# Nanobody variants against a bacterial pilus assembly protein

Target, a bacterial pilus assembly protein: MQKTIIDSGPLIALFDGSDKYHNKVLNFIKSYKGKLITSWPVITEVSHMLDFNLQVQIDFLKWCEMGGIEVYNITQDEISNIRIMMEKYIDIPMDLANGTLMYIANKEKIKNIVSIDSDFDIYITLKKQSLNNLLKKT

Starting nanobody (both chains are numbered sequentially): EVQLVESGGGLVQTGGSLRLSCTASGSISNFIFMGWYRQVPGTQYELVAGIFLSGVTYYEDSVKGRFTISRDNAKNTLYLQMNSLKPEDTGMYYCAGLLGFPEAFSWGQGTQVTVSS

Folding the sequences together gives this model.
């Protein structure tokens, strides 16, 4: 079963019909067969950006409960791995949400991402490869 | 594997009305979001109207006040009431819905709406 990391941008776009990326993300979701994985920092960013309607924020969380995405749990002893990565990419930069996604990709050996953010073209996994952004080809 | 089947499209004159229906093969309570999308051939799909499980609705600016989306959970049916139709409303209308894992999305076959001047 395919596993893919998903960033904040696509999730915001999916839950906001006026977002210019809504249709592009919809087309990806229409054809994607597998599990979408994200982190709590990403969930926080999405919730913040959906504050135009508090009930939509709640609906997004309900969709997470229904298995729309899997929220990866990062423990305190894993923070150092993320901090070191953010230090490596300080000049880009790499924010916490992006850092958690790259950490999950390395730990779970995931090669695919769904993101609107071009910074993921720059970040390199432990296998010396950038993540394959599935949204670019849709 | 919830299937969606649209009906109610057709030819109508400017100023007329149509009611689109979308019947699901399973419970529509499994959709966190359902919507009506339209496409004119050669163009991108656009979300015309949507409704979340909570009942929150979305309407594209060009249809506000003229179109009303609603759902009937007991009948597993999504509706789009389209009033004061304009030629610009012409297109293929699709019912679609966002689900959870493992089937993330369901999309119907579409129903044609043609508004003559």
């Amino acid at each position: 079963m395919q596993k893919t990391i998903i960033d904040s941008g696509p999730l915001i776009a999916l839950f906001d019909g006026s977002d210019k990326y809504h249709n592009k993300v919809l087309n990806f979701i229409k054809s994607y067969k597998g599990k979408l994985i994200t982190s709590w920092p990403v969930i926080t960013e999405v919730s913040h950006m959906l504050d135009f309607n508090l009930q939509v924020q709640i609906d997004f969380l309900k969709w997470c409960e229904m298995g729309g995405i899997e929220v990866y749990n990062i423990t305190q002893d894993e923070i150092s791995n993320i901090r070191i990565m953010m230090e490596k990419y300080i000049d880009i930069p790499m924010d916490l949400a992006n850092g958690t996604l790259m950490y999950i990709a390395n730990k779970e050996k995931i090669k695919n991402i769904v993101s609107i953010d071009s910074d993921f073209d720059i970040y390199i996994t432990l296998k010396k490869q950038s993540l394959n952004n599935l949204l670019k080809k849709t | 594997e919830v299937q969606l089947v649209e009906s109610g499209g057709g030819l109508v004159q400017t100023g007329g009305s149509l009611r689109l229906s979308c019947t699901a093969s399973g419970s529509i309570s499994n959709f966190i979001f359902m919507g009506w999308y339209r496409q004119v051939p050669g163009t991108q799909y656009e979300l015309v109207a949507g409704i979340f499980l909570s009942g929150v609705t979305y309407y594209e600016d060009s249809v506000k006040g003229r179109f009303t989306i609603s759902r009937d959970n007991a009948k597993n049916t999504l509706y789009l009431q389209m009033n004061s139709l304009k030629p610009e409303d012409t297109g293929m209308y699709y019912c679609a819905g966002l689900l959870g894992f493992p089937e993330a999305f369901s999309w119907g076959q579409g129903t044609q709406v043609t508004v003559s001047s």

All structures and effects on binding are computational predictions, not measurements.

(1) Against the target, the G100M variant is predicted to perform far worse than the incumbent, here the starting design. Binder G100, in CDR3, only grazes target W63, M66, G67 and G68, and with methionine no reliable pose emerges. In this version of the loop, glycine may allow a backbone shape or close approach that a long side chain hinders.

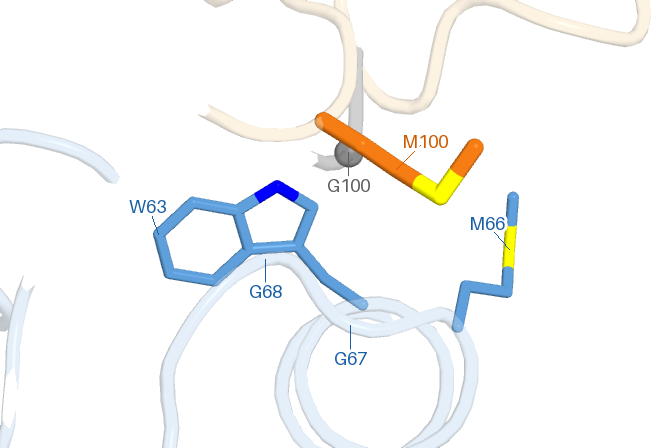
G100M near target W63, M66, G67 and G68, with the old side chain gray, the new one orange and target residues blue. Only one of the repeated predictions is pictured each time, with dashes for its possible hydrogen bonds; only those that persist from model to model count as bonds in the text.

(2) The F101G variant shows essentially unchanged predicted binding, and the incumbent stays. In CDR3, binder F101 lies against target M1, K35 and G67 and forms a main-chain hydrogen bond with G67. Glycine gives up the packing but keeps the bond, suggesting that the ring contributes little.

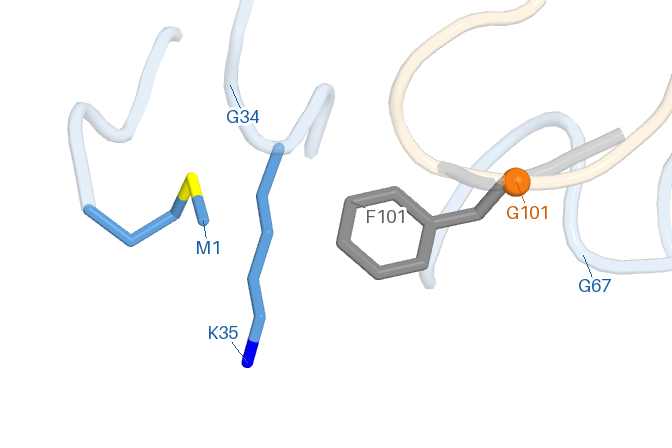
F101G with target M1, G34, K35 and G67.

(3) Incorporating F33M and E103F is expected to boost affinity, and this variant becomes the incumbent. Neither original residue has a steady contact. Now M33 in CDR1 meets target F15, while F103 in CDR3 settles against target I29, Y32, L36 and W63, a largely hydrophobic patch that should suit an aromatic ring better than a carboxylate. The main-chain bond of binder F101 also shifts from target G67 to M66. Both edits add nonpolar contact, and their contributions cannot be separated.

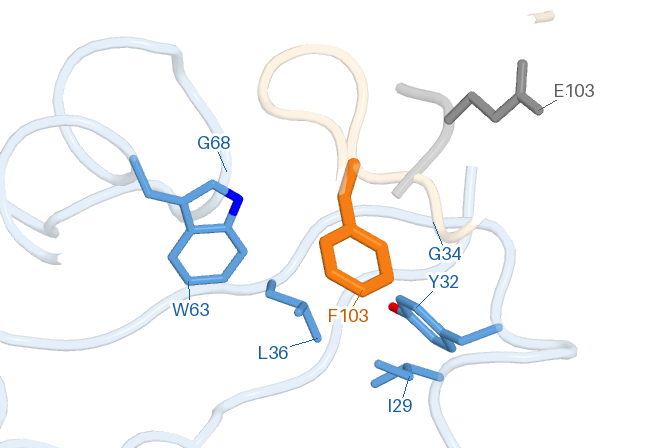
E103F with target I29, Y32, L36 and W63, the old binder laid onto the new pose.

(4) With F101G applied to the new incumbent, the binder is predicted to engage the target about as before, so the edit is not kept. F101 bonds to the backbone of target M66 and packs against G67, whereas glycine bonds to the backbone of G67. Binder P102 gains target M1, and binder F103 trades target I29, L36 and W63 for K33. The ring at 101 again appears dispensable, although the contacts do not explain why the change at F103 costs so little.

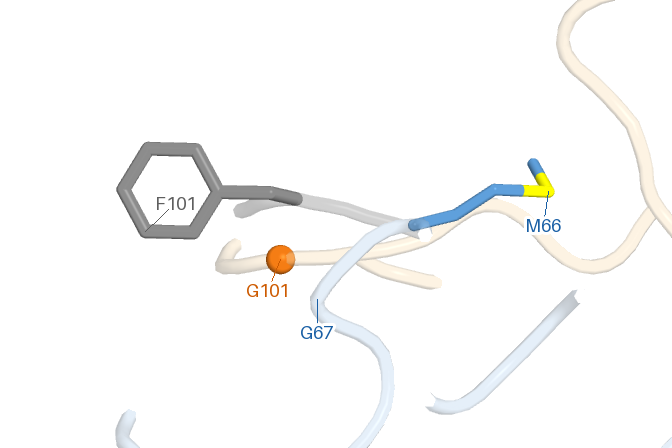
F101G with target M66 and G67.

(5) The pairing of F101W and F105K is of note because it sharply impairs predicted binding. The binder adopts a different pose. W101 leaves target M66 and G67, bonding to the backbone of target F15 and G17 and lying against target F52, N53 and V56. Binder F105 in CDR3 had covered target L26, I29 and K30, but K105 forms a salt bridge with target D59. Either the larger ring or the new charge could disfavor the original arrangement, and the new contacts evidently do not compensate.

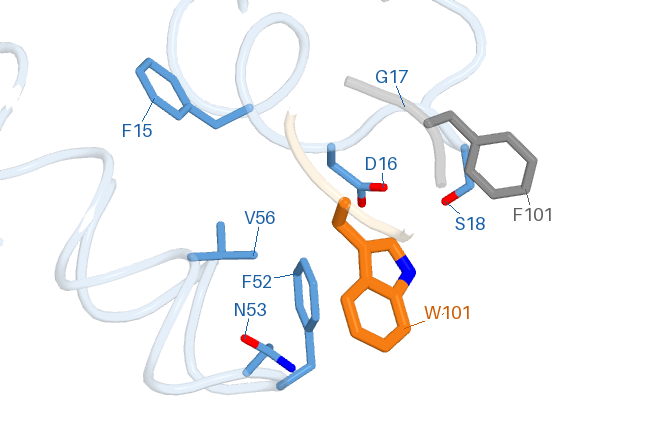
F101W with target F15, G17, F52, N53 and V56, the old binder laid onto the new pose.

(6) The interaction made by the Y58R and L98F variant is predicted to be much weaker than the incumbent's. No dependable pose is found. In CDR2, binder Y58 had rested on target G17 and S18 and hydrogen-bonded to the G17 backbone. In CDR3, L98 had fitted against target L14, F15 and W63. Phenylalanine may be too bulky for that hydrophobic site, or arginine may be a poor substitute for the tyrosine ring.

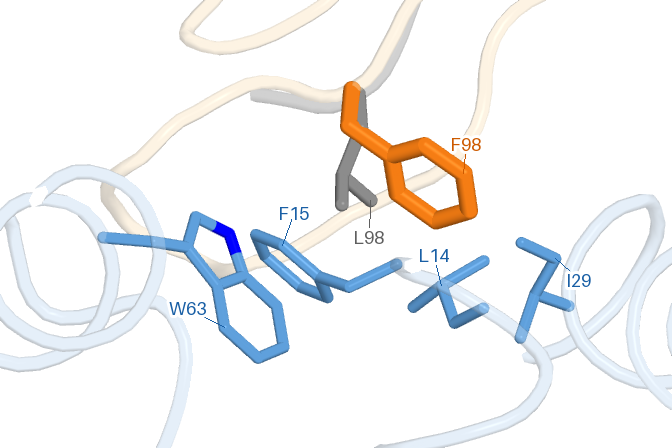
L98F with target L14, F15, I29 and W63, the variant laid onto the earlier design's pose.

(7) Against the target, the L98F and F103E variant is predicted to perform far worse than the incumbent, and its placement is uncertain. F103E returns a charge to the position facing target I29, Y32, L36 and W63, while L98F enlarges the side chain beside target L14, F15 and W63. The starting design docks with E103, so suspicion falls again on L98F, although that edit is never tested alone.

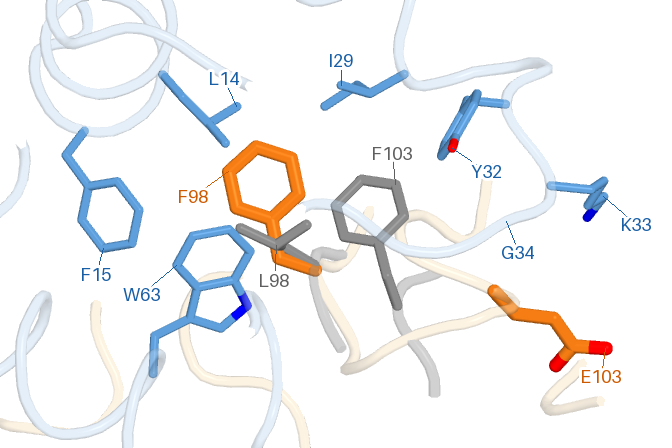
F103E and L98F with target L14, F15, I29, Y32 and W63, the variant laid onto the earlier design's pose.

(8) The F52I variant shows greatly reduced predicted binding. Binder F52 in CDR2 spans target F15, V56 and D59, and isoleucine yields no convincing complex. Since both residues are hydrophobic, the reach and flat face of the ring probably matter more than nonpolar character alone.

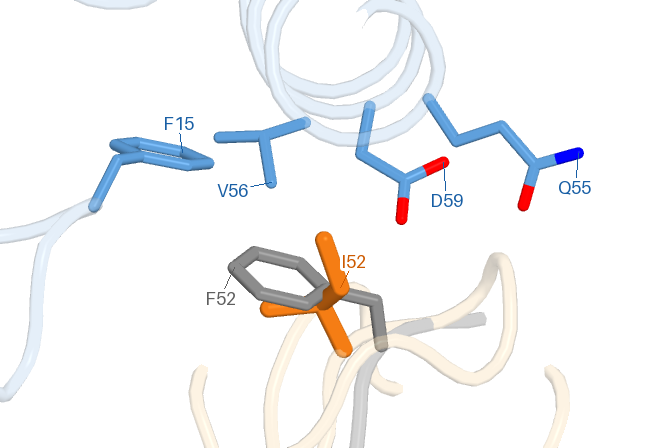
F52I with target F15, Q55, V56 and D59.

(9) Incorporating F105E is expected to reduce affinity severely. The ring of binder F105 covers target L26, I29 and K30, and with glutamate the binder has no well-defined pose. A carboxylate could in principle pair with K30, but this helical surface seems to need nonpolar cover, which a phenyl ring can also give to the hydrocarbon stem of a lysine.

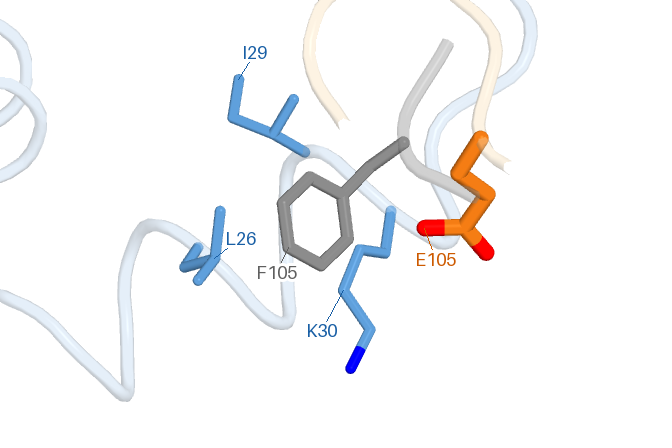
F105E with target L26, I29 and K30.

(10) With S54R, the binder is predicted to engage the target much less readily. Binder S54 in CDR2 sits against target Q55 and hydrogen-bonds to D59. Arginine might seem a natural partner for that aspartate, yet no credible pose results. The gap beside the target helix is probably too narrow for so long a side chain.

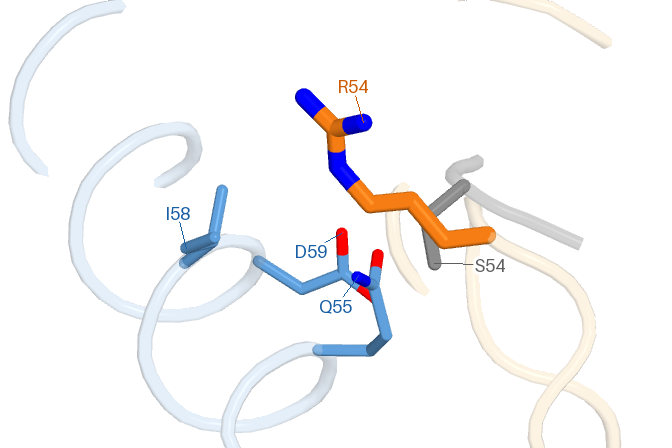
S54R with target Q55, I58 and D59.

(11) The I32L edit is of note because it strongly impairs predicted binding. Binder I32 in CDR1 nestles among target F15, D59, K62, W63 and M66, and the leucine variant cannot be placed with confidence. The two residues are isomers, so the loss likely reflects shape: isoleucine branches next to the backbone, which may fit this surface or steady the loop.

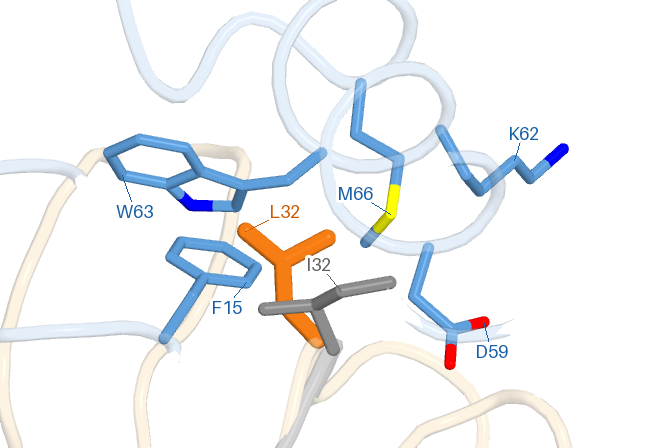
I32L with target F15, D59, K62, W63 and M66, the variant laid onto the earlier design's pose.

(12) The interaction made by the V56P, Y58E and G100T variant is predicted to lose much of the incumbent's strength. No reliable pose remains. Previously, binder V56 in CDR2 touched target Q55, Y58 engaged target G17 and S18, and G100 skimmed target W63 and M66 to G68. Proline restricts the backbone, glutamate replaces a ring with a charge, and threonine adds a branch in CDR3. Any of these could be responsible.

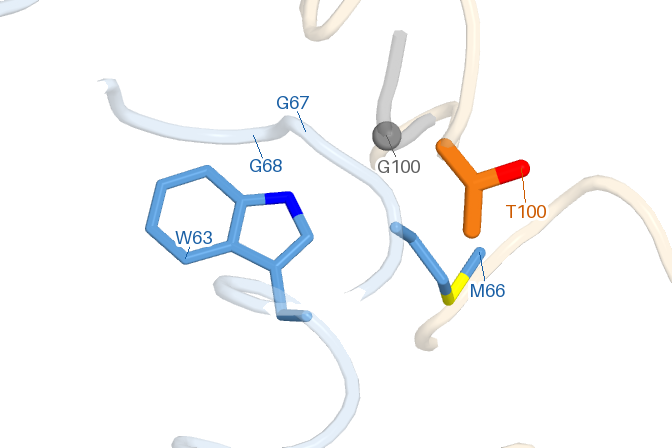
G100T with target W63, M66, G67 and G68, the variant laid onto the earlier design's pose.

(13) Against the target, the L99H variant is predicted to perform better than the incumbent, which it replaces. This CDR3 position hydrogen-bonds to target W63 through its backbone both before and after the edit. Elsewhere, binder framework residue Y45 gains packing on target L26, and binder F101 loses its main-chain bond to target M66. Histidine adds no contact of its own, so the benefit may be indirect, perhaps through the shape of the loop.

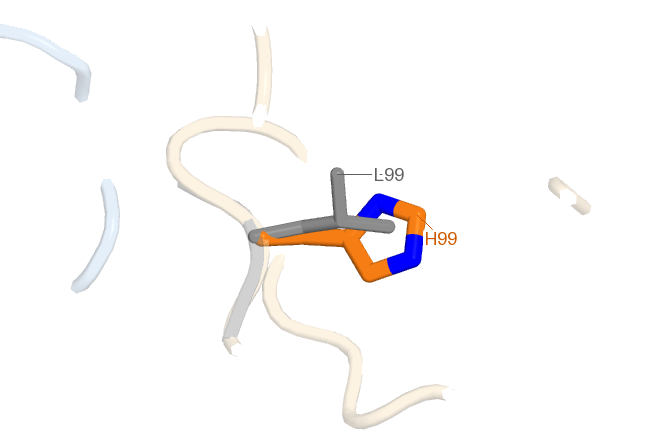
L99H, with no target residue close enough to be drawn.

(14) The Y58Q, G100M and F101G variant shows improved predicted binding and becomes the incumbent. Binder Q58 replaces the tyrosine's packing on target G17 and S18 with a hydrogen bond to the G17 backbone. M100 keeps the main-chain bond to target G68 that G100 makes in the outgoing incumbent, and adds packing on target K62 and M66. G101 only brushes target M66 to G68, where F101 had rested on G67. Binder I32 loses target M66, and binder L47 loses target H22.

G100M alone was strongly unfavorable in variant 1, and F101G alone was neutral. A glycine at 101 may give the loop the freedom to accommodate methionine at 100, but Y58Q and the edits already carried forward could also account for the difference.

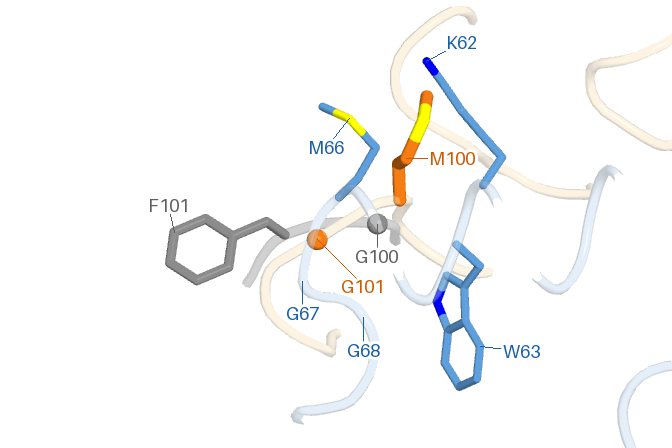
G100M and F101G with target K62, W63, M66, G67 and G68.

(15) Incorporating F105V is expected to reduce affinity, and the incumbent stays. Valine still reaches target I29 and K30 but not L26. The binder framework also loses packing, with Q44 leaving target N23 and Y45 leaving L26. A small hydrophobic residue thus preserves a pose, unlike glutamate, but seems too short to close this side of the interface.

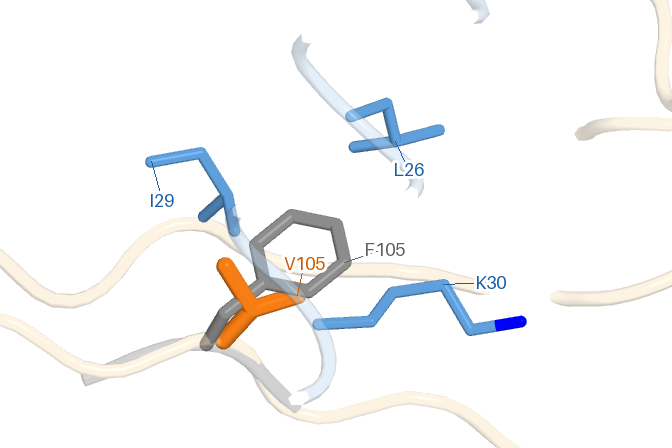
F105V with target L26, I29 and K30.

(16) With S54T and F105I, the binder is predicted to engage the target less readily than the incumbent does. Binder T54 keeps the hydrogen bond to target D59 and adds packing and a backbone bond there, but leaves target Q55. Binder V56 gains target V56. Like valine, I105 contacts target I29 and K30 but misses L26, and binder Y37, Q44 and Y45 lose packing on target H22, N23 and L26, respectively. The resemblance to variant 15 points to the missing ring, while the effect of S54T alone is unresolved.

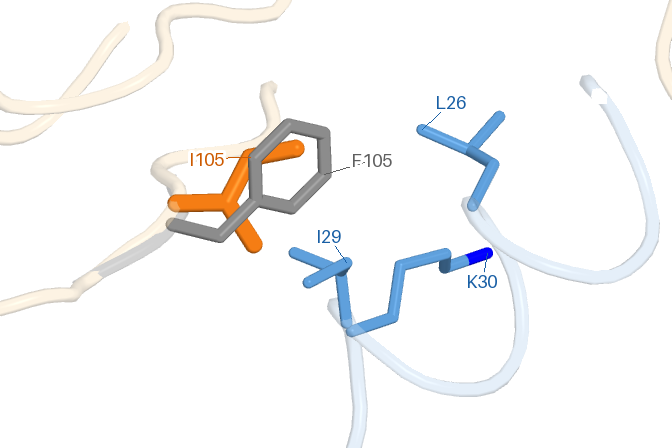
F105I with target L26, I29 and K30.

The best design overall is variant 14, which carries F33M, Y58Q, L99H, G100M, F101G and E103F. It has a confidently modelled interface and is predicted to bind far better than the starting design.

Final sequence: EVQLVESGGGLVQTGGSLRLSCTASGSISNFIMMGWYRQVPGTQYELVAGIFLSGVTQYEDSVKGRFTISRDNAKNTLYLQMNSLKPEDTGMYYCAGLHMGPFAFSWGQGTQVTVSS

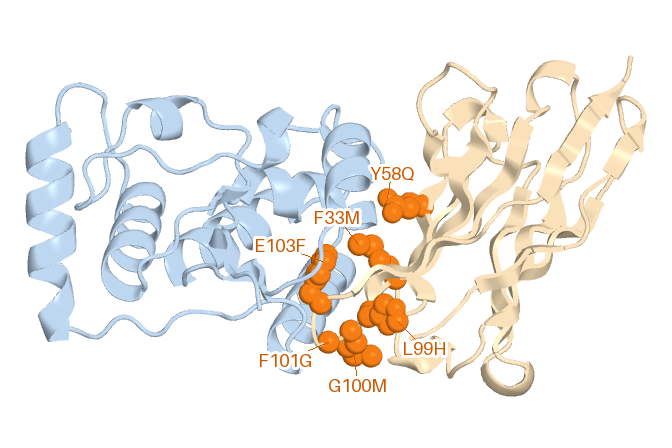
The final complex, with the target pale blue, the binder pale orange and the side chains that differ from the start as orange spheres.

The predictions favor closely fitted hydrophobic side chains around target F15 and W63: isoleucine at binder position 32, phenylalanine at 52 and, on less direct evidence, leucine at 98. M33 and F103, favorable as a pair, extend this nonpolar cover. Over target L26, I29 and K30, position 105 does best with phenylalanine, supported by framework Y37, Q44, Y45 and W107 along the same helix.

At the polar margin, the predictions favor a small hydrogen-bonding residue at binder 54 facing target D59, and accept glutamine at 58 bonding to target G17. In CDR3, H99 and M100 hold target W63 and G68 through backbone bonds. Position 101 needs no side chain, and methionine at 100 is favorable only in the design that also has G101 and Q58.

The edits to avoid, by these predictions, are a charged or smaller aliphatic residue at 105, arginine at 54, the seemingly conservative I32L and F52I, and probably an aromatic ring at 98.